Substitutions in a minibinder against a HerA domain protein

The target is a helicase HerA central domain-containing protein from the TACK group, possibly a single domain of it.

Target sequence: MGLRRYELLIGKKTLIIGGVGSGKTRLTAEILRGLMDRMGSLTLMDFAPGRGGVGLPLSSYINIGCVRPEGLHAPRIEGRDAEEVLRLARDNEEKIRPILISFLSKPTDALVINDLTIYLHSGDLELLLKCIDSSKTFIGNAYYGKDFDDKGSGLNERERFLVEKLMKMMDLVIKMS

Starting minibinder: KTLTFTFNDKEFKEAIDLLLELIEFYDKAKENKKDTKLEKYWKKKIKKLIKEIKSKGFEIEEN

Predicted complex (target, then binder):
Amino acid sequence: MGLRRYELLIGKKTLIIGGVGSGKTRLTAEILRGLMDRMGSLTLMDFAPGRGGVGLPLSSYINIGCVRPEGLHAPRIEGRDAEEVLRLARDNEEKIRPILISFLSKPTDALVINDLTIYLHSGDLELLLKCIDSSKTFIGNAYYGKDFDDKGSGLNERERFLVEKLMKMMDLVIKMS
Amino acid sequence: KTLTFTFNDKEFKEAIDLLLELIEFYDKAKENKKDTKLEKYWKKKIKKLIKEIKSKGFEIEEN
Repeated sequence: MGLRRYELLIGKKTLIIGGVGSGKTRLTAEILRGLMDRMGSLTLMDFAPGRGGVGLPLSSYINIGCVRPEGLHAPRIEGRDAEEVLRLARDNEEKIRPILISFLSKPTDALVINDLTIYLHSGDLELLLKCIDSSKTFIGNAYYGKDFDDKGSGLNERERFLVEKLMKMMDLVIKMS
Repeated sequence: KTLTFTFNDKEFKEAIDLLLELIEFYDKAKENKKDTKLEKYWKKKIKKLIKEIKSKGFEIEEN
């Protein structure tokens, strides 16, 4: 795998999707290692909750300018019922929203986001799209699977709908199966 | 105009190599859209590579 070949992704919007254990984070990290010195200014946002096997953090692969909020939840794992699932999703959104707003006020040439569905569970796709569109190069990954019981919260349907909408706004979608 | 490439149970390295090659062909077609013969040449290579990708069991879609 040649390092220079990932330069073909510069100037494009790339979304990597897949289920639990599909390799979406590993691929994101591999691409980032190949490109991090070639993309100009870079913001790396890591929204992985960090609970073993569910949403691996990029920080374990990459030691550069990473923005990672503390205390992010995996709502469908941690929530005991629909109300708790939705509350945890809202808590995630409240922690992530200022990061997106701050990025939009002073964007970098490249934006890399790990586990962006953690925001979309309760967040605003339009705010996310504004951040993506403010960068020259976007690389992000998103959960897209059927692994979780949302406990009647509606989170699964919202997540899938918003990810599918986001896919249509990308230049490239890599679907890990 | 979204290109969707699905990795299945095939080797990850091969899948990435094919994807990057396909992206390069799309870029070449785009760079040459004012030269009808060159654009047609690259579009033919894209079509051929998509057939190869599918024959190896990968999924590819253009929107």

All structures and binding outcomes here come from computational prediction, and none has been measured.

1. What does L20->N do in the binder's first helix? Result: The variant is predicted to bind worse than the starting design. L20 packs against target R5, Y6 and L8, whereas asparagine only grazes them. A shorter, polar side chain probably covers this partly hydrophobic patch poorly. The binder keeps L20.

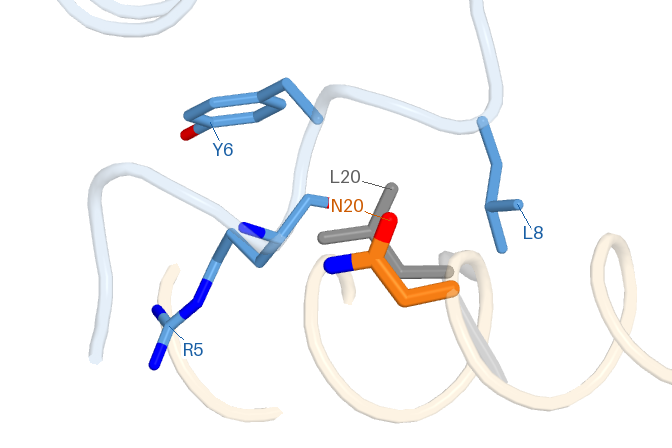
L20->N beside target R5, Y6 and L8, with the old side chain gray, the new one orange and target residues blue. Dashes in these pictures mark polar contacts in a single prediction; the text goes by what most predictions agree on, which may be fewer bonds.

2. How does I16->M, a turn earlier in that helix, fare? Result: It is predicted to bind better and becomes the best design so far. Both side chains pack against target Y6 and L27, and binder E24 gains a salt bridge to target R5. Flexible, unbranched methionine may fit the same hydrophobic surface more comfortably. M16 is carried forward.

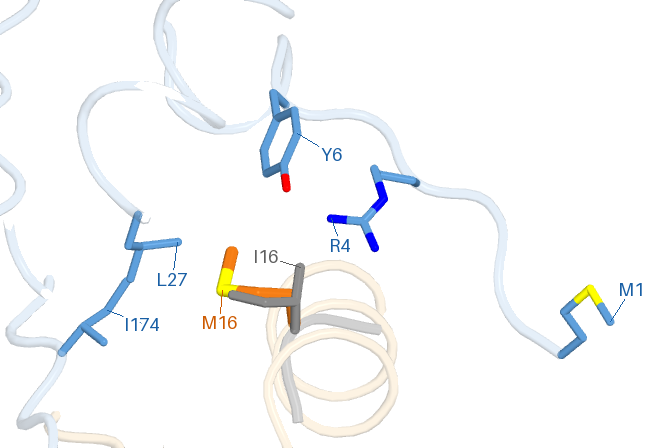
I16->M with target M1, R4, Y6, L27 and I174.

3. What follows from reversing a first-helix charge with K13->D? Result: The substitution is computed to be unfavorable, so K13 stays. Lysine brushes target R4, and aspartate brushes target M1. Elsewhere, binder I23 gains packing on target L172, but binder L20 loses target L8 and the E24 salt bridge disappears. The faint contacts at position 13 do not themselves explain the outcome.

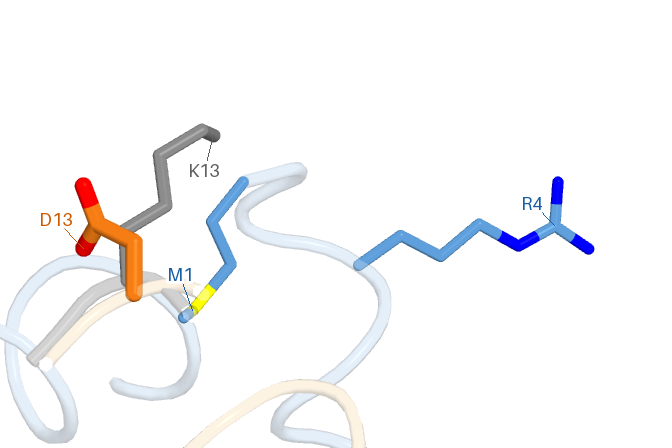
K13->D with target M1 and R4.

4. How does the binder's first strand respond to L3->F? Result: This variant is predicted to bind far worse than the best design so far. Phenylalanine keeps the backbone hydrogen bonds to target D171 and V173 but loses leucine's packing on target L172. Binder E24 also loses its salt bridge. A rigid ring seems to fit poorly here despite being hydrophobic, and L3 is retained.

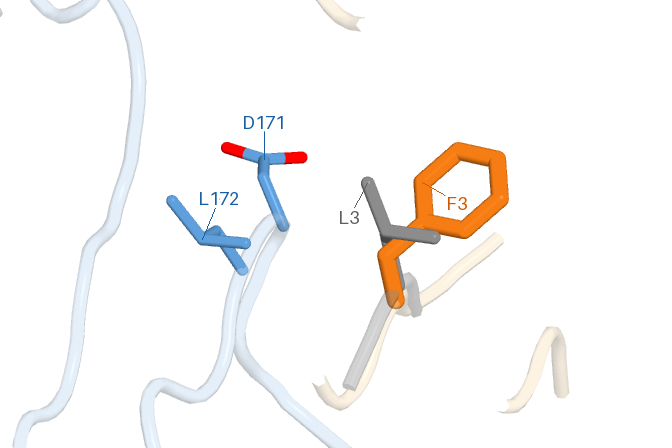
L3->F with target D171 and L172.

5. What about L3->Y at the same position? Result: It is computed to be strongly unfavorable, and leucine remains. Tyrosine keeps the backbone bond to target V173 but loses the one to D171 and the packing on L172. Binder T4 and T6 also lose their packing on target V173 and K175. Both aromatic substitutions suggest that a bulky ring seats this strand poorly against the target.

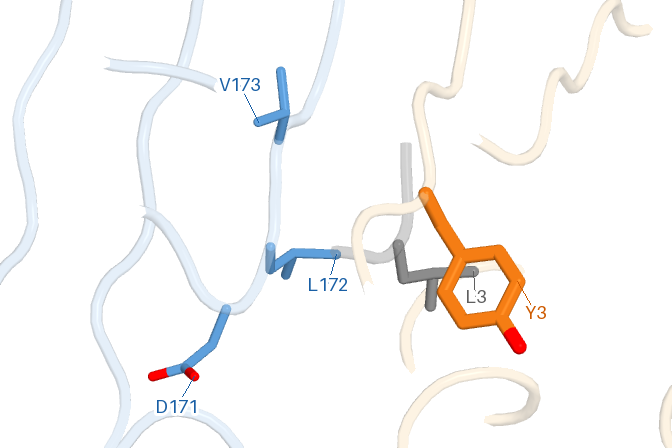
L3->Y with target D171, L172 and V173.

6. What is the effect of lengthening a first-helix acid with D17->E? Result: The variant is predicted to bind much worse and is dropped. In the best design so far, D17 only skims target R4. Glutamate forms a salt bridge with target R5, and binder T2 gains packing on target V173. These gains leave the outcome unexplained, showing that an added salt bridge need not improve a prediction.

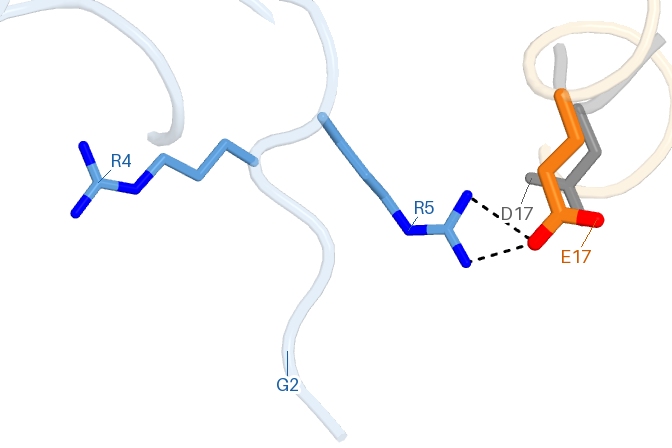
D17->E with target G2, R4 and R5.

7. What happens with F7->H at the end of the first strand? Result: It is predicted to bind far worse, and F7 is kept. Phenylalanine packs against target I174 and M176 while its backbone pairs with target K175 and S177. With histidine, no reliable bound arrangement emerges, so no new contacts can be described. A smaller, polar ring probably suits this hydrophobic site badly.

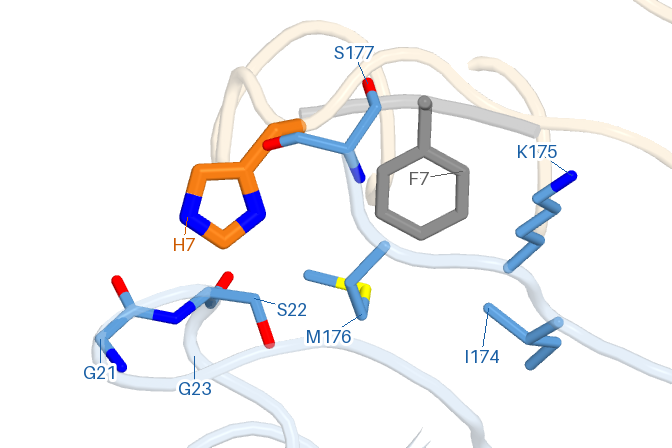
F7->H laid onto the earlier design's pose, with target G21, S22, G23, I174, K175, M176 and S177.

8. How does F5->R, in the middle of that strand, turn out? Result: The substitution is computed to be highly unfavorable and is discarded. F5 makes backbone hydrogen bonds to target V173 and K175, whereas arginine merely brushes target G21 and S177. The binder shifts, with its T2 losing a hydrogen bond to target M170 and its L3 losing target D171 and L172. Binder F7 and F12 now reach target R26. The phenylalanine may support the binder's own core, holding the strand in place as a charged side chain cannot.

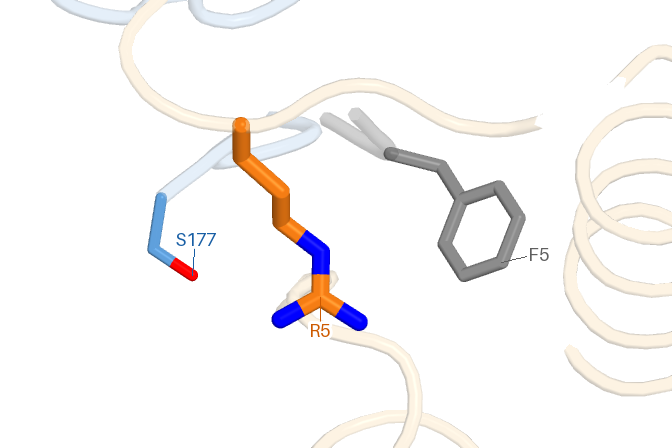
F5->R near target S177, with the old binder laid onto the new pose.

9. What does F12->V do early in the first helix? Result: This variant is predicted to bind better and becomes the best design so far, carrying I16->M + F12->V. F12 packs against target R4, L27 and E30, while valine only lightly touches target L27, E30 and M176. Binder F7, however, gains packing on target L27. Removing the large ring may make room for F7 to settle against the target.

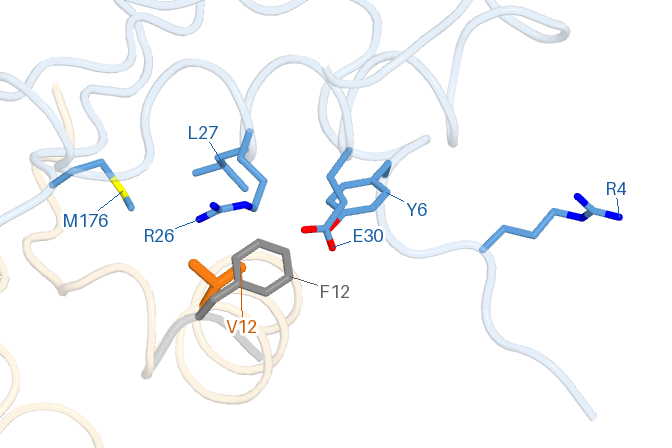
F12->V with target R4, Y6, R26, L27, E30 and M176.

10. What comes of K40->R in the binder's second helix? Result: It is predicted to bind about as well as the best design so far, which keeps K40. Neither side chain makes a lasting contact with the target. Exchanging one positive residue for another away from the interface probably leaves little to gain or lose.

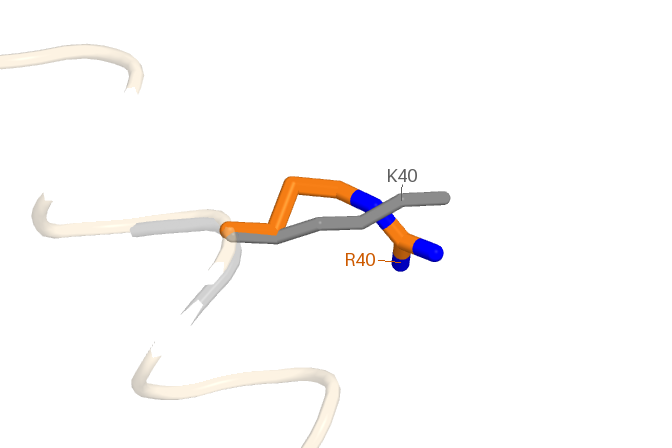
K40->R, with no target residue close enough to be drawn.

11. How does T4->I in the first strand compare? Result: The substitution is computed to be neutral and is not adopted. Threonine and isoleucine both pack against target V173. Both branch close to the backbone, a shape that suits strands, and the extra hydrophobic surface apparently adds little.

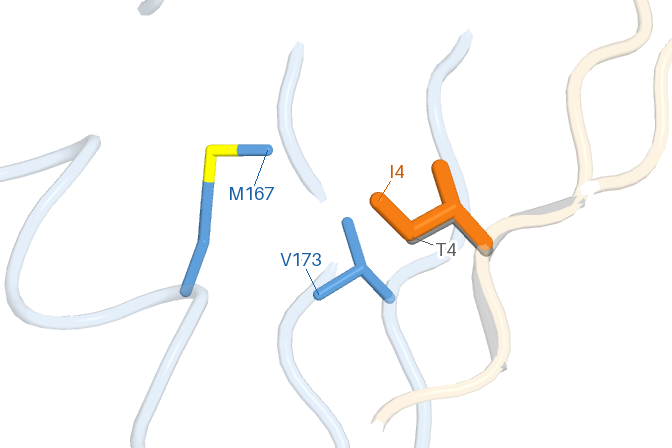
T4->I with target M167 and V173.

12. What happens when the strand takes a larger ring, F7->W? Result: The variant is predicted to bind far worse, so phenylalanine stays. F7 now packs against target L27, I174 and M176, but the tryptophan variant has no dependable placement on the target. Its double ring may be too large for the site, and its polar NH may also be unwelcome.

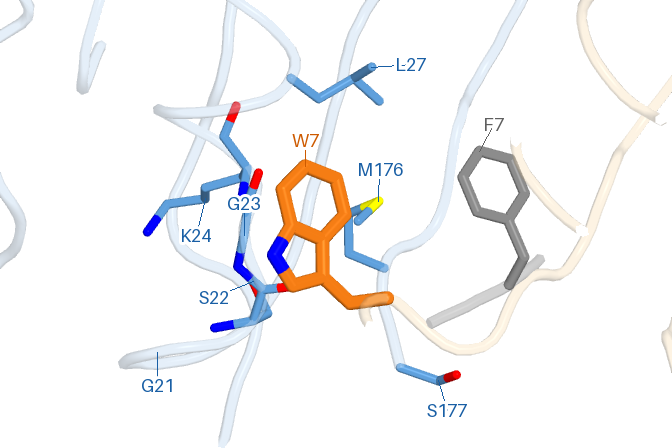
F7->W laid onto the earlier design's pose, with target G21, S22, G23, K24, L27, M176 and S177.

13. What does trimming the neighboring residue with T6->A do? Result: Predicted binding is essentially unchanged, and T6 is kept. Threonine packs against target K175, which alanine hardly reaches. Binder T4 picks up packing on that lysine, perhaps compensating, while binder F7 loses a hydrogen bond to target S177. The side chain at position 6 appears to matter little.

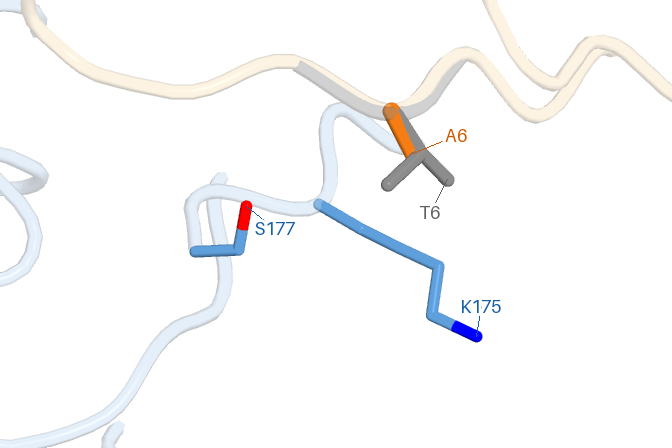
T6->A with target K175 and S177.

14. How does a flexible chain in place of the ring, F7->M, fare? Result: It is computed to be neutral, and F7 remains. Methionine keeps the packing on target I174 and M176 and the backbone bonds to K175 and S177, though it loses L27. Binder D17 gains a salt bridge to target R4. The site seems to accept a nonpolar side chain of similar reach, aromatic or not.

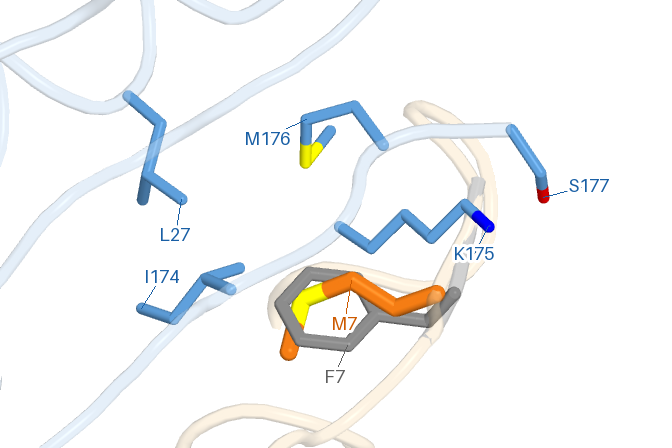
F7->M with target L27, I174, K175, M176 and S177.

15. And a short, branched side chain, F7->V? Result: This variant is predicted to bind worse and is set aside. The backbone bonds survive, but packing on target L27, I174 and M176 is gone, and binder M16 loses target Y6. Valine is probably too short to fill the site, and strand pairing does not appear to compensate.

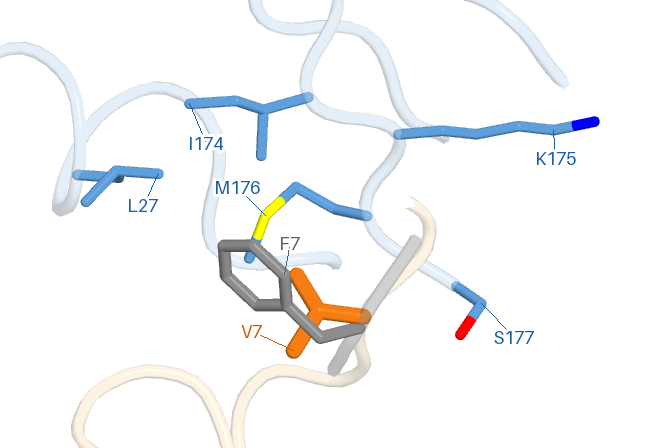
F7->V with target L27, I174, K175, M176 and S177.

16. What does adding a hydroxyl with F7->Y do? Result: The substitution is computed to be strongly unfavorable, leaving F7 in place. Tyrosine still packs on target I174 and M176 and pairs with the backbone of K175 and S177, but loses L27 and a further hydrogen bond to S177. These modest changes only partly explain so large an effect. The hydroxyl may be crowded, or buried without a partner, consistent with the other rings bearing polar groups tried here.

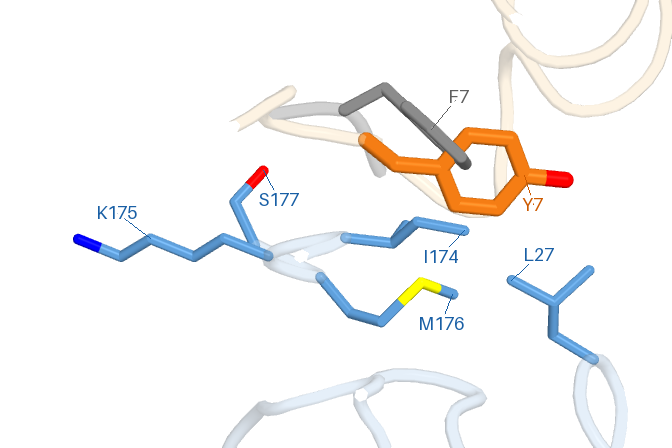
F7->Y with target L27, I174, K175, M176 and S177.

17. How does N8->Y behave in the loop after the strand? Result: It is predicted to bind worse, so N8 stays. Asparagine grazes target M176 and S177, whereas tyrosine packs against S177. Binder M16, D17 and L20 gain contacts with target R4. However, binder F7 loses a hydrogen bond to target S177, D9 its salt bridge to target R26, and M16 its packing on target I174. The bulkier loop residue may nudge the helix out of position.

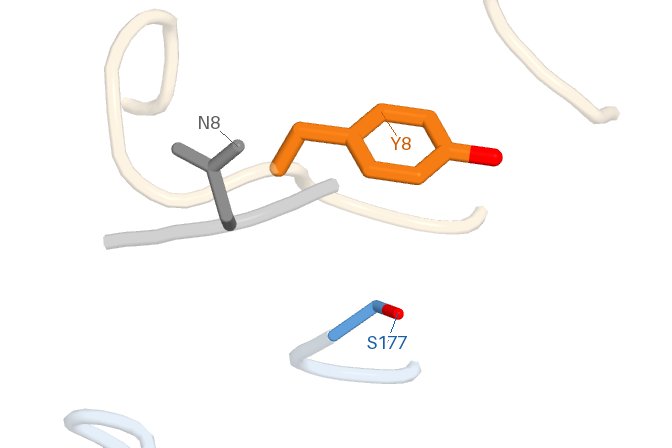
N8->Y with target S177.

18. What about K1->V at the binder's N-terminus? Result: The variant is predicted to bind about the same and is not carried forward. Lysine and valine alike make only glancing contact with target M170 and D171, so this end probably contributes little.

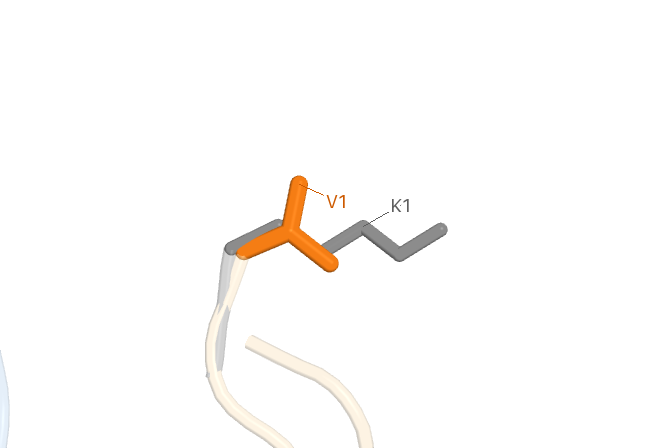
K1->V, with no target residue close enough to be drawn.

The best design overall carries I16->M + F12->V. It is predicted to bind far better than the starting design, and its interface is modelled with confidence.

Final minibinder: KTLTFTFNDKEVKEAMDLLLELIEFYDKAKENKKDTKLEKYWKKKIKKLIKEIKSKGFEIEEN

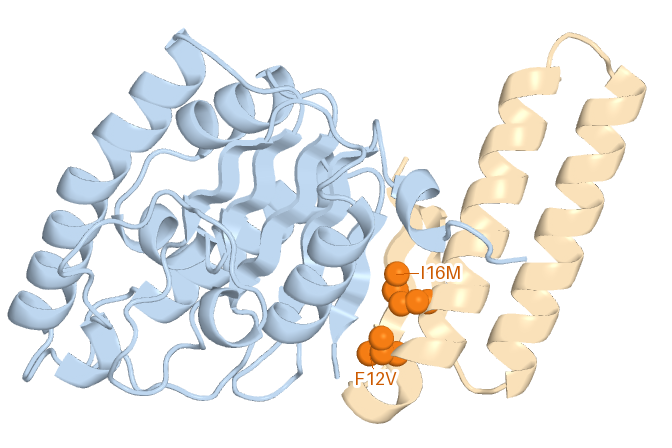
The whole final complex, with the target pale blue, the binder pale orange and the side chains that differ from the start as orange spheres.

The predictions favor a binder whose first strand pairs, through the backbone of positions 3, 5 and 7, with target D171, V173, K175 and S177. Position 3 prefers leucine to aromatic rings for packing on target L172, and position 5 prefers phenylalanine to arginine. Position 7 needs a nonpolar side chain long enough to reach target I174 and M176, either phenylalanine or methionine. Valine is disfavored there, and histidine, tyrosine and tryptophan strongly so.

Along the first helix, the predictions favor valine over phenylalanine at 12, methionine at 16 against target Y6, L27 and I174, and leucine at 20 against target R5, Y6, L8 and L9. Binder L19 also packs on target L172 and I174, and binder D9, D17 and D27 form salt bridges with target R26, R5 and K12 respectively, though of these only D17 was varied. Positions 1, 4, 6 and 40 tolerate the substitutions tried. The predictions argue against tyrosine at 8, aspartate at 13, asparagine at 20 and especially glutamate at 17.